# Side-chain swaps in a nanobody against glutathione S-transferase

## The target and its site

The target was a glutathione S-transferase, or possibly one domain of it. Its site combined a helix, neighbouring strands and several loops, and offered both charged and nonpolar surface.

Target sequence: MSIIFHITRCEQWENAKLEGVYRGDTLDSEGFVHCSTSKQIVKVANTLFRSQKGLVLLSIETGRVQSEIRYEGAEGSELYPHIYGPLNINAVVKVIDFEPAKNGMFVPPKGIRQSRHKPPCSGRGH

Starting nanobody: EVQLLESGGGEVQPGGSLRLSCAASGFTFESYAMSWYRQAPGKQREWVSVIHSEGLTFYAESVKGRFTISRDNAKNTLYLQMSSLRAEDTAVYYCAKLEFLSFSPTRRYWGQGTLVTVKP

Residues are numbered sequentially along each chain, not by an antibody scheme. All structures were computed, and each change in binding reflects how a prediction rated the variant's interface, not a measurement.

In the starting complex, the binder's CDR2 lay against target E68, R70 and Y84. Its CDR3 reached target F32, the stretch from E72 to A74, the strand residue Y80 and the helical patch around V44 and T47. The target loop from D28 to G31 met binder framework residues Y37 and W47, along with T106 and R108 of CDR3. Each round altered the parent sequence, meaning the best design up to that point, and was judged against it.

## CDR2 and the contacts with target S29 and E30

Round 1 combined H52W and E54Q in CDR2. Binder H52 had rested against target R70, and E54 had formed a salt bridge with the same arginine. The variant came out behind in the prediction and was dropped. It had no reliable pose to inspect. Removing the negative charge beside R70 or crowding it with tryptophan could each have been responsible.

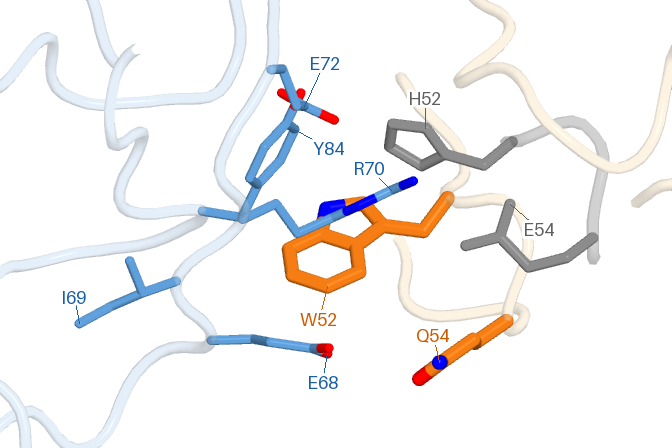
The H52W and E54Q swaps near target E68, I69, R70, E72 and Y84, with old side chains in gray, new ones in orange and target residues in blue. The close-ups each come from a single predicted structure, whose polar contacts are dashed; the text goes by what most predictions agree on, which may be fewer bonds.

Round 2 made the swap T106K in CDR3, where the threonine had hydrogen-bonded to target E30 through both backbone and side chain. This variant was expected to be a weaker binder, so the parent sequence stood. Its placement on the target was uncertain. Although lysine would complement the glutamate's charge, its long, flexible side chain probably could not reproduce the close-range geometry of the threonine hydroxyl.

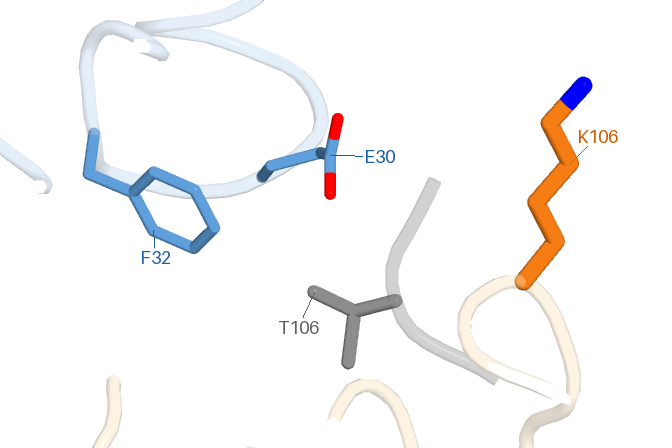
T106K laid onto the parent's pose, beside target E30 and F32.

In round 3, L56S replaced a CDR2 leucine that had only grazed target E68 and R70. The swap came out ahead in the prediction and entered the parent sequence. S56 hydrogen-bonded to target R70, and elsewhere binder E61 came into contact with target P86. A small hydroxyl group plausibly suited this charged surface better than a hydrophobic side chain with little to cover.

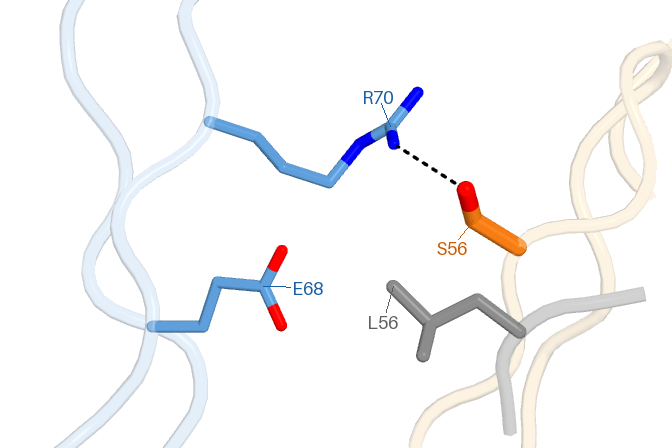
L56S next to target E68 and R70.

Round 4 tested R108Y, at a CDR3 arginine that had donated a hydrogen bond to the backbone of target S29. The variant fell far behind in the prediction and was discarded. No dependable complex emerged. A rigid tyrosine may have been unable to reach the backbone carbonyl, and the swap also removed a positive charge near an acidic target loop.

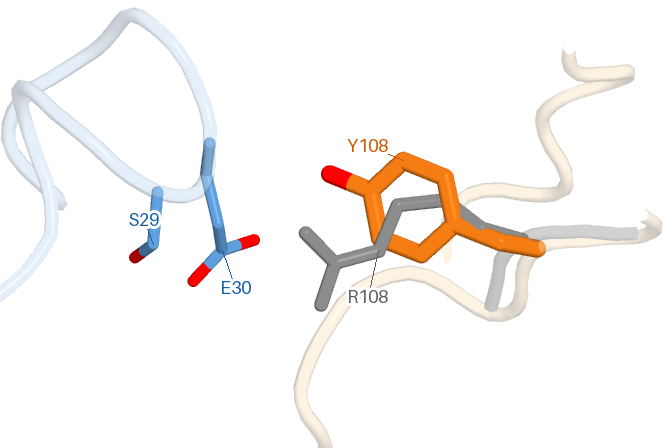
R108Y with target S29 and E30.

## The aromatic contacts and the salt bridge to target R70

Round 5 introduced F103S in CDR3. The phenylalanine had lain across target K43, V44, T47, L48 and Y80. A weaker binder was expected, and the swap was not kept. The variant could not be placed with confidence, but serine was probably too small and polar to cover this largely nonpolar patch.

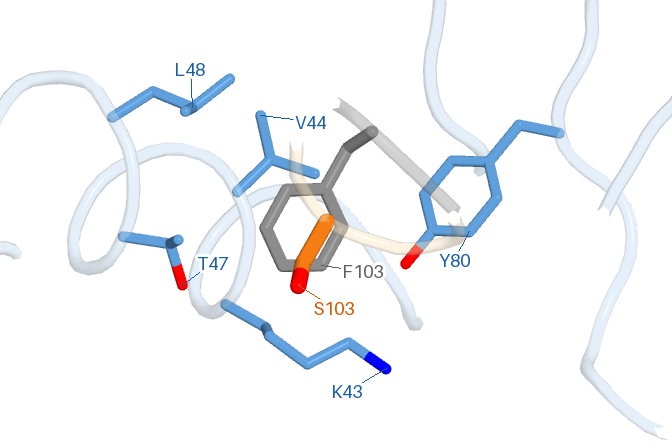
F103S facing target K43, V44, T47, L48 and Y80.

Round 6 applied E54W to the CDR2 glutamate that paired with target R70. It came out far behind in the prediction, leaving the parent sequence unchanged. There was no trustworthy pose. Tryptophan can stack against arginine, but here it apparently could not replace the salt bridge, a reading consistent with the loss in round 1.

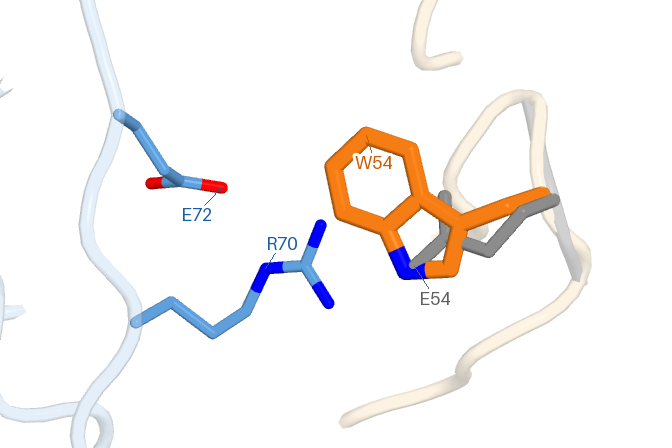
E54W overlaid on the parent's pose, with target R70 and E72.

The swap in round 7 was F100N in CDR3. Binder F100 had nestled against target F32, E72 and G73, and its backbone had hydrogen-bonded to that of target A74. The variant was expected to be a much weaker binder and was set aside. Its contacts could not be assigned reliably. Asparagine retained the backbone groups needed for the hydrogen bond, so loss of the broad nonpolar ring was the likelier cause.

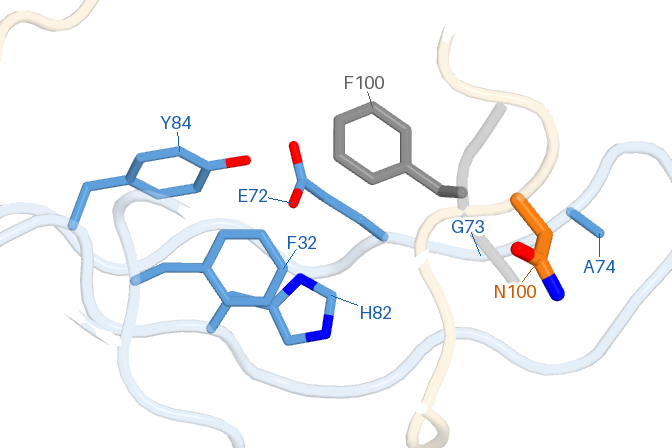
F100N among target F32, E72, G73, A74, H82 and Y84.

Round 8 paired E54Y with F58W in CDR2. Binder E54 had supplied the salt bridge to target R70, while F58 had leaned on target E68, R70 and Y84. The prediction put the pair far behind, and neither swap was retained. The binding arrangement was left unresolved. Every variant lacking E54 had now lost ground, which pointed to the missing charge, although the effect of the larger ring at position 58 could not be separated out.

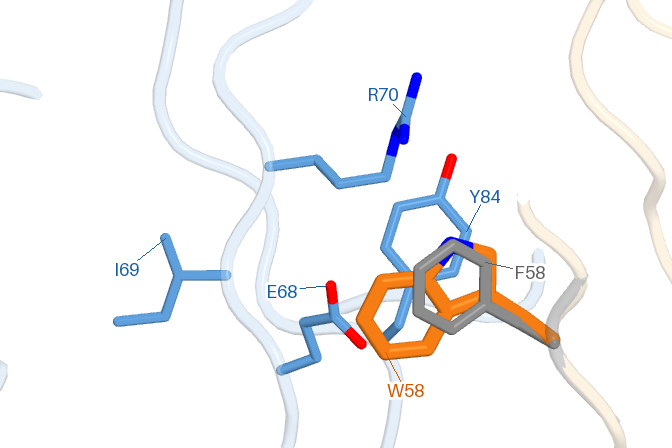
F58W laid onto the parent's pose, near target E68, I69, R70 and Y84.

## CDR3 from position 100 to 104

Round 9 made the swap S104Y, at a binder serine that had been in only marginal contact with target H34. The variant came out far ahead in the prediction and became the parent sequence, now carrying L56S and S104Y. The tyrosine settled against T47 and L48 of the target helix. Its greater reach probably engaged surface that serine had been too short to use.

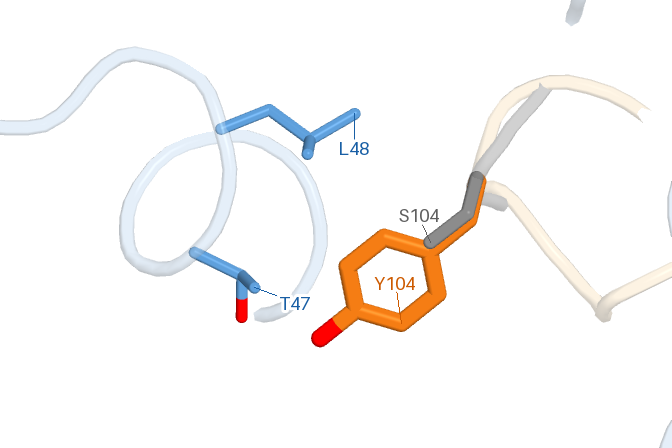
S104Y beside target T47 and L48.

In round 10, F100G removed the binder ring that sat against target F32, E72 and G73. A much weaker binder was expected, and phenylalanine stayed. The prediction settled on no credible pose. Glycine presumably left the space of the ring empty and may also have made CDR3 more flexible.

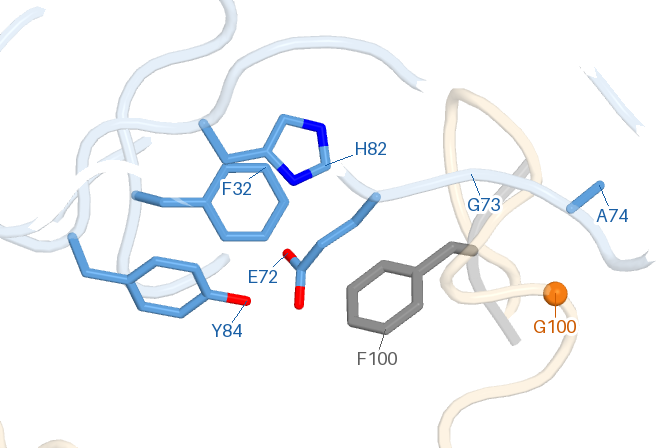
F100G overlaid on the parent's pose, with target F32, E72, G73, A74, H82 and Y84.

Round 11 tested F103Y, adding a hydroxyl to the binder ring that covered target K43, V44, T47, L48 and Y80. The variant came out about level in the prediction and was not adopted. Tyrosine touched the same residues, and binder S102 gained a hydrogen bond to the backbone of target A74. The ring seemed to do the same work in either form, and the added bond brought no evident benefit.

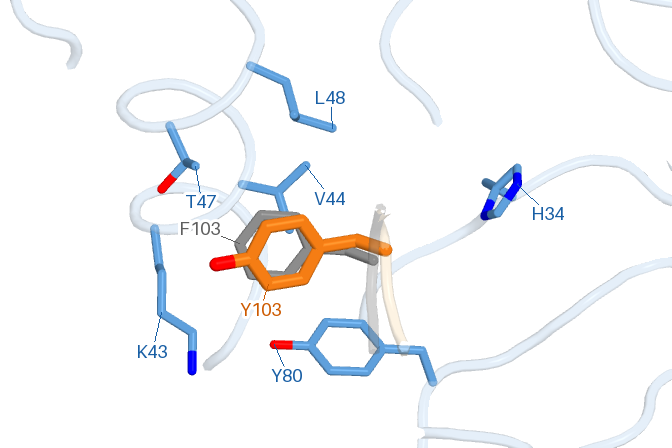
F103Y with target H34, K43, V44, T47, L48 and Y80.

Round 12 introduced Y104R, replacing the binder tyrosine that rested on target T47 and L48. Predicted binding was essentially unchanged, and the parent sequence kept its tyrosine. Arginine only brushed target H34, T47 and L48, so the contacts did not explain why it did as well. Taken with round 9, this suggested that a long side chain mattered more here than an aromatic ring.

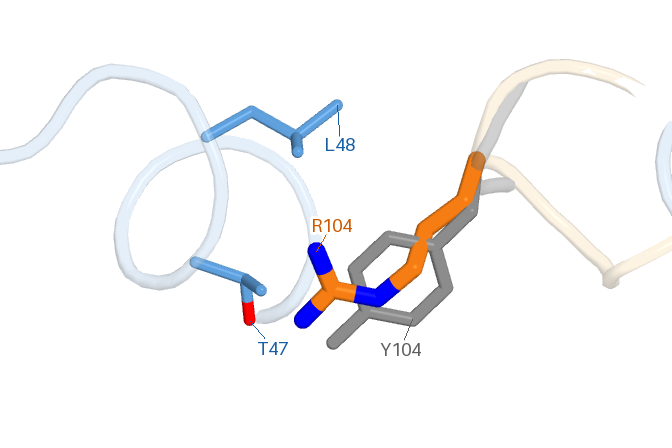
Y104R near target T47 and L48.

Round 13 tried F100S, at the binder phenylalanine that contacted target F32, E72 and G73. The swap landed far behind in the prediction and was rejected. No firm placement was obtained. Like asparagine, serine probably offered too little nonpolar surface to stand in for the ring.

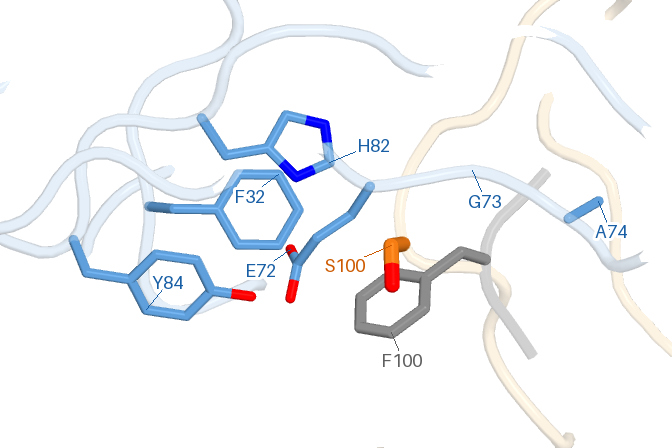
F100S among target F32, E72, G73, A74, H82 and Y84.

Round 14 combined S102G and F103P. Binder S102 had touched target Y80, and F103 had spanned target K43, V44, T47, L48 and Y80. The variant was expected to be a stronger binder, and both swaps passed into the parent sequence. The backbone of G102 hydrogen-bonded to target H34 and H82, while P103 kept a smaller footprint on target V44 and Y80.

Glycine permits unusual backbone angles and proline restricts them, so together they may have shaped a turn that presented the backbone to the histidines. Proline also retained nonpolar surface, which the serine of round 5 had lacked. Neither swap was tested alone, so the gain belonged to the pair.

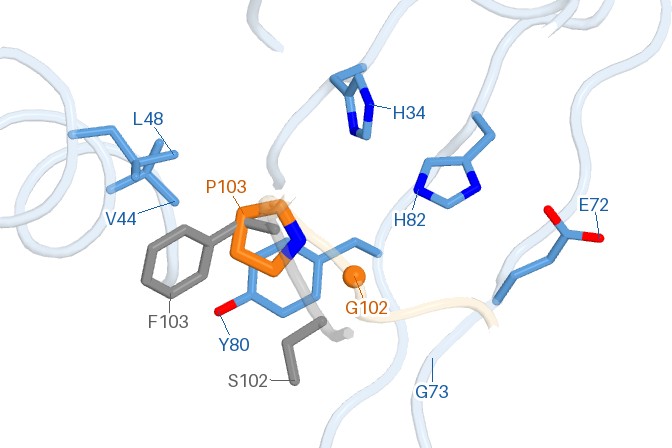
S102G and F103P with target H34, V44, L48, E72, G73, Y80 and H82.

In round 15 the swap was F100M. In the parent, F100 lay against target F32, E72 and G73 and shared a backbone hydrogen bond with target A74. The variant came out far behind in the prediction and was not carried forward. Its pose was too uncertain to interpret. Because methionine is both sizeable and nonpolar, the result suggested that this position needed the flat shape of a ring as well as hydrophobicity.

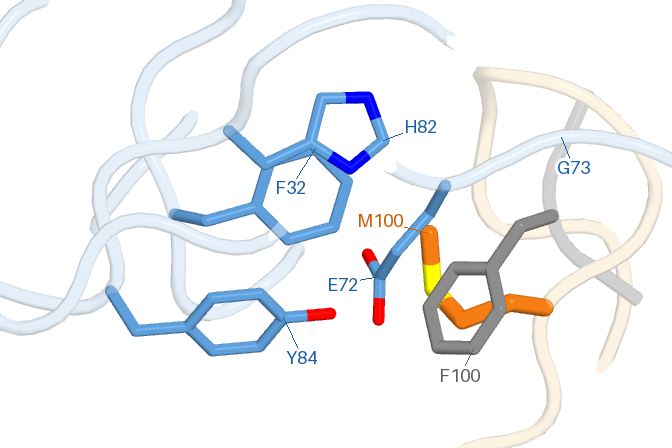
F100M beside target F32, E72, G73, H82 and Y84.

## The interface as a whole

The best design was the variant from round 14, which carried L56S, S102G, F103P and S104Y. It came out far ahead of the starting nanobody in the prediction, and its interface was modelled with confidence.

Final nanobody: EVQLLESGGGEVQPGGSLRLSCAASGFTFESYAMSWYRQAPGKQREWVSVIHSEGSTFYAESVKGRFTISRDNAKNTLYLQMSSLRAEDTAVYYCAKLEFLGPYPTRRYWGQGTLVTVKP

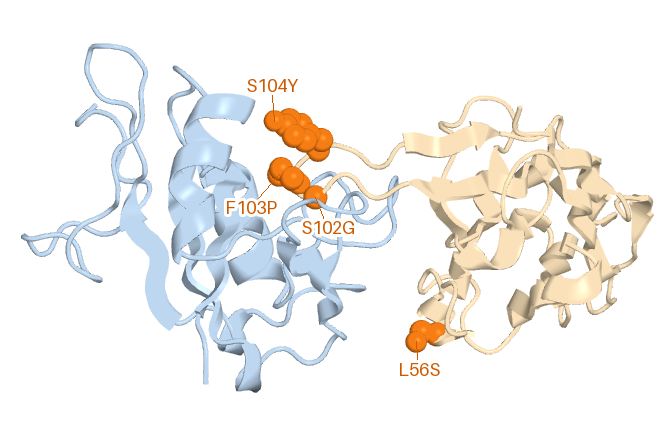
The whole final complex, with the target in pale blue, the binder in pale orange and the side chains that differ from the start as orange spheres.

In CDR3, the predictions favored phenylalanine at binder position 100, against target F32, E72 and G73. They also favored the G102 and P103 pair, which joined backbone hydrogen bonds to the target histidines with compact nonpolar contact. Position 104 did best with a long side chain near the target helix, tyrosine and arginine performing about equally.

Around target R70, the favored CDR2 had an acidic residue at 54 and a small hydrogen-bonding one at 56, flanked by H52 and F58, neither of which was varied alone. At the target loop from D28 to G31, the predictions favored keeping binder T106 and R108. Framework Y37 and W47 also contacted that loop but were never swapped.

The changes to avoid, by these predictions, were replacing the ring at binder position 100 with a non-aromatic residue, trading the charge at 54 for bulk, putting serine at 103, and exchanging the hydrogen-bonding residues at 106 and 108 for lysine and tyrosine, respectively.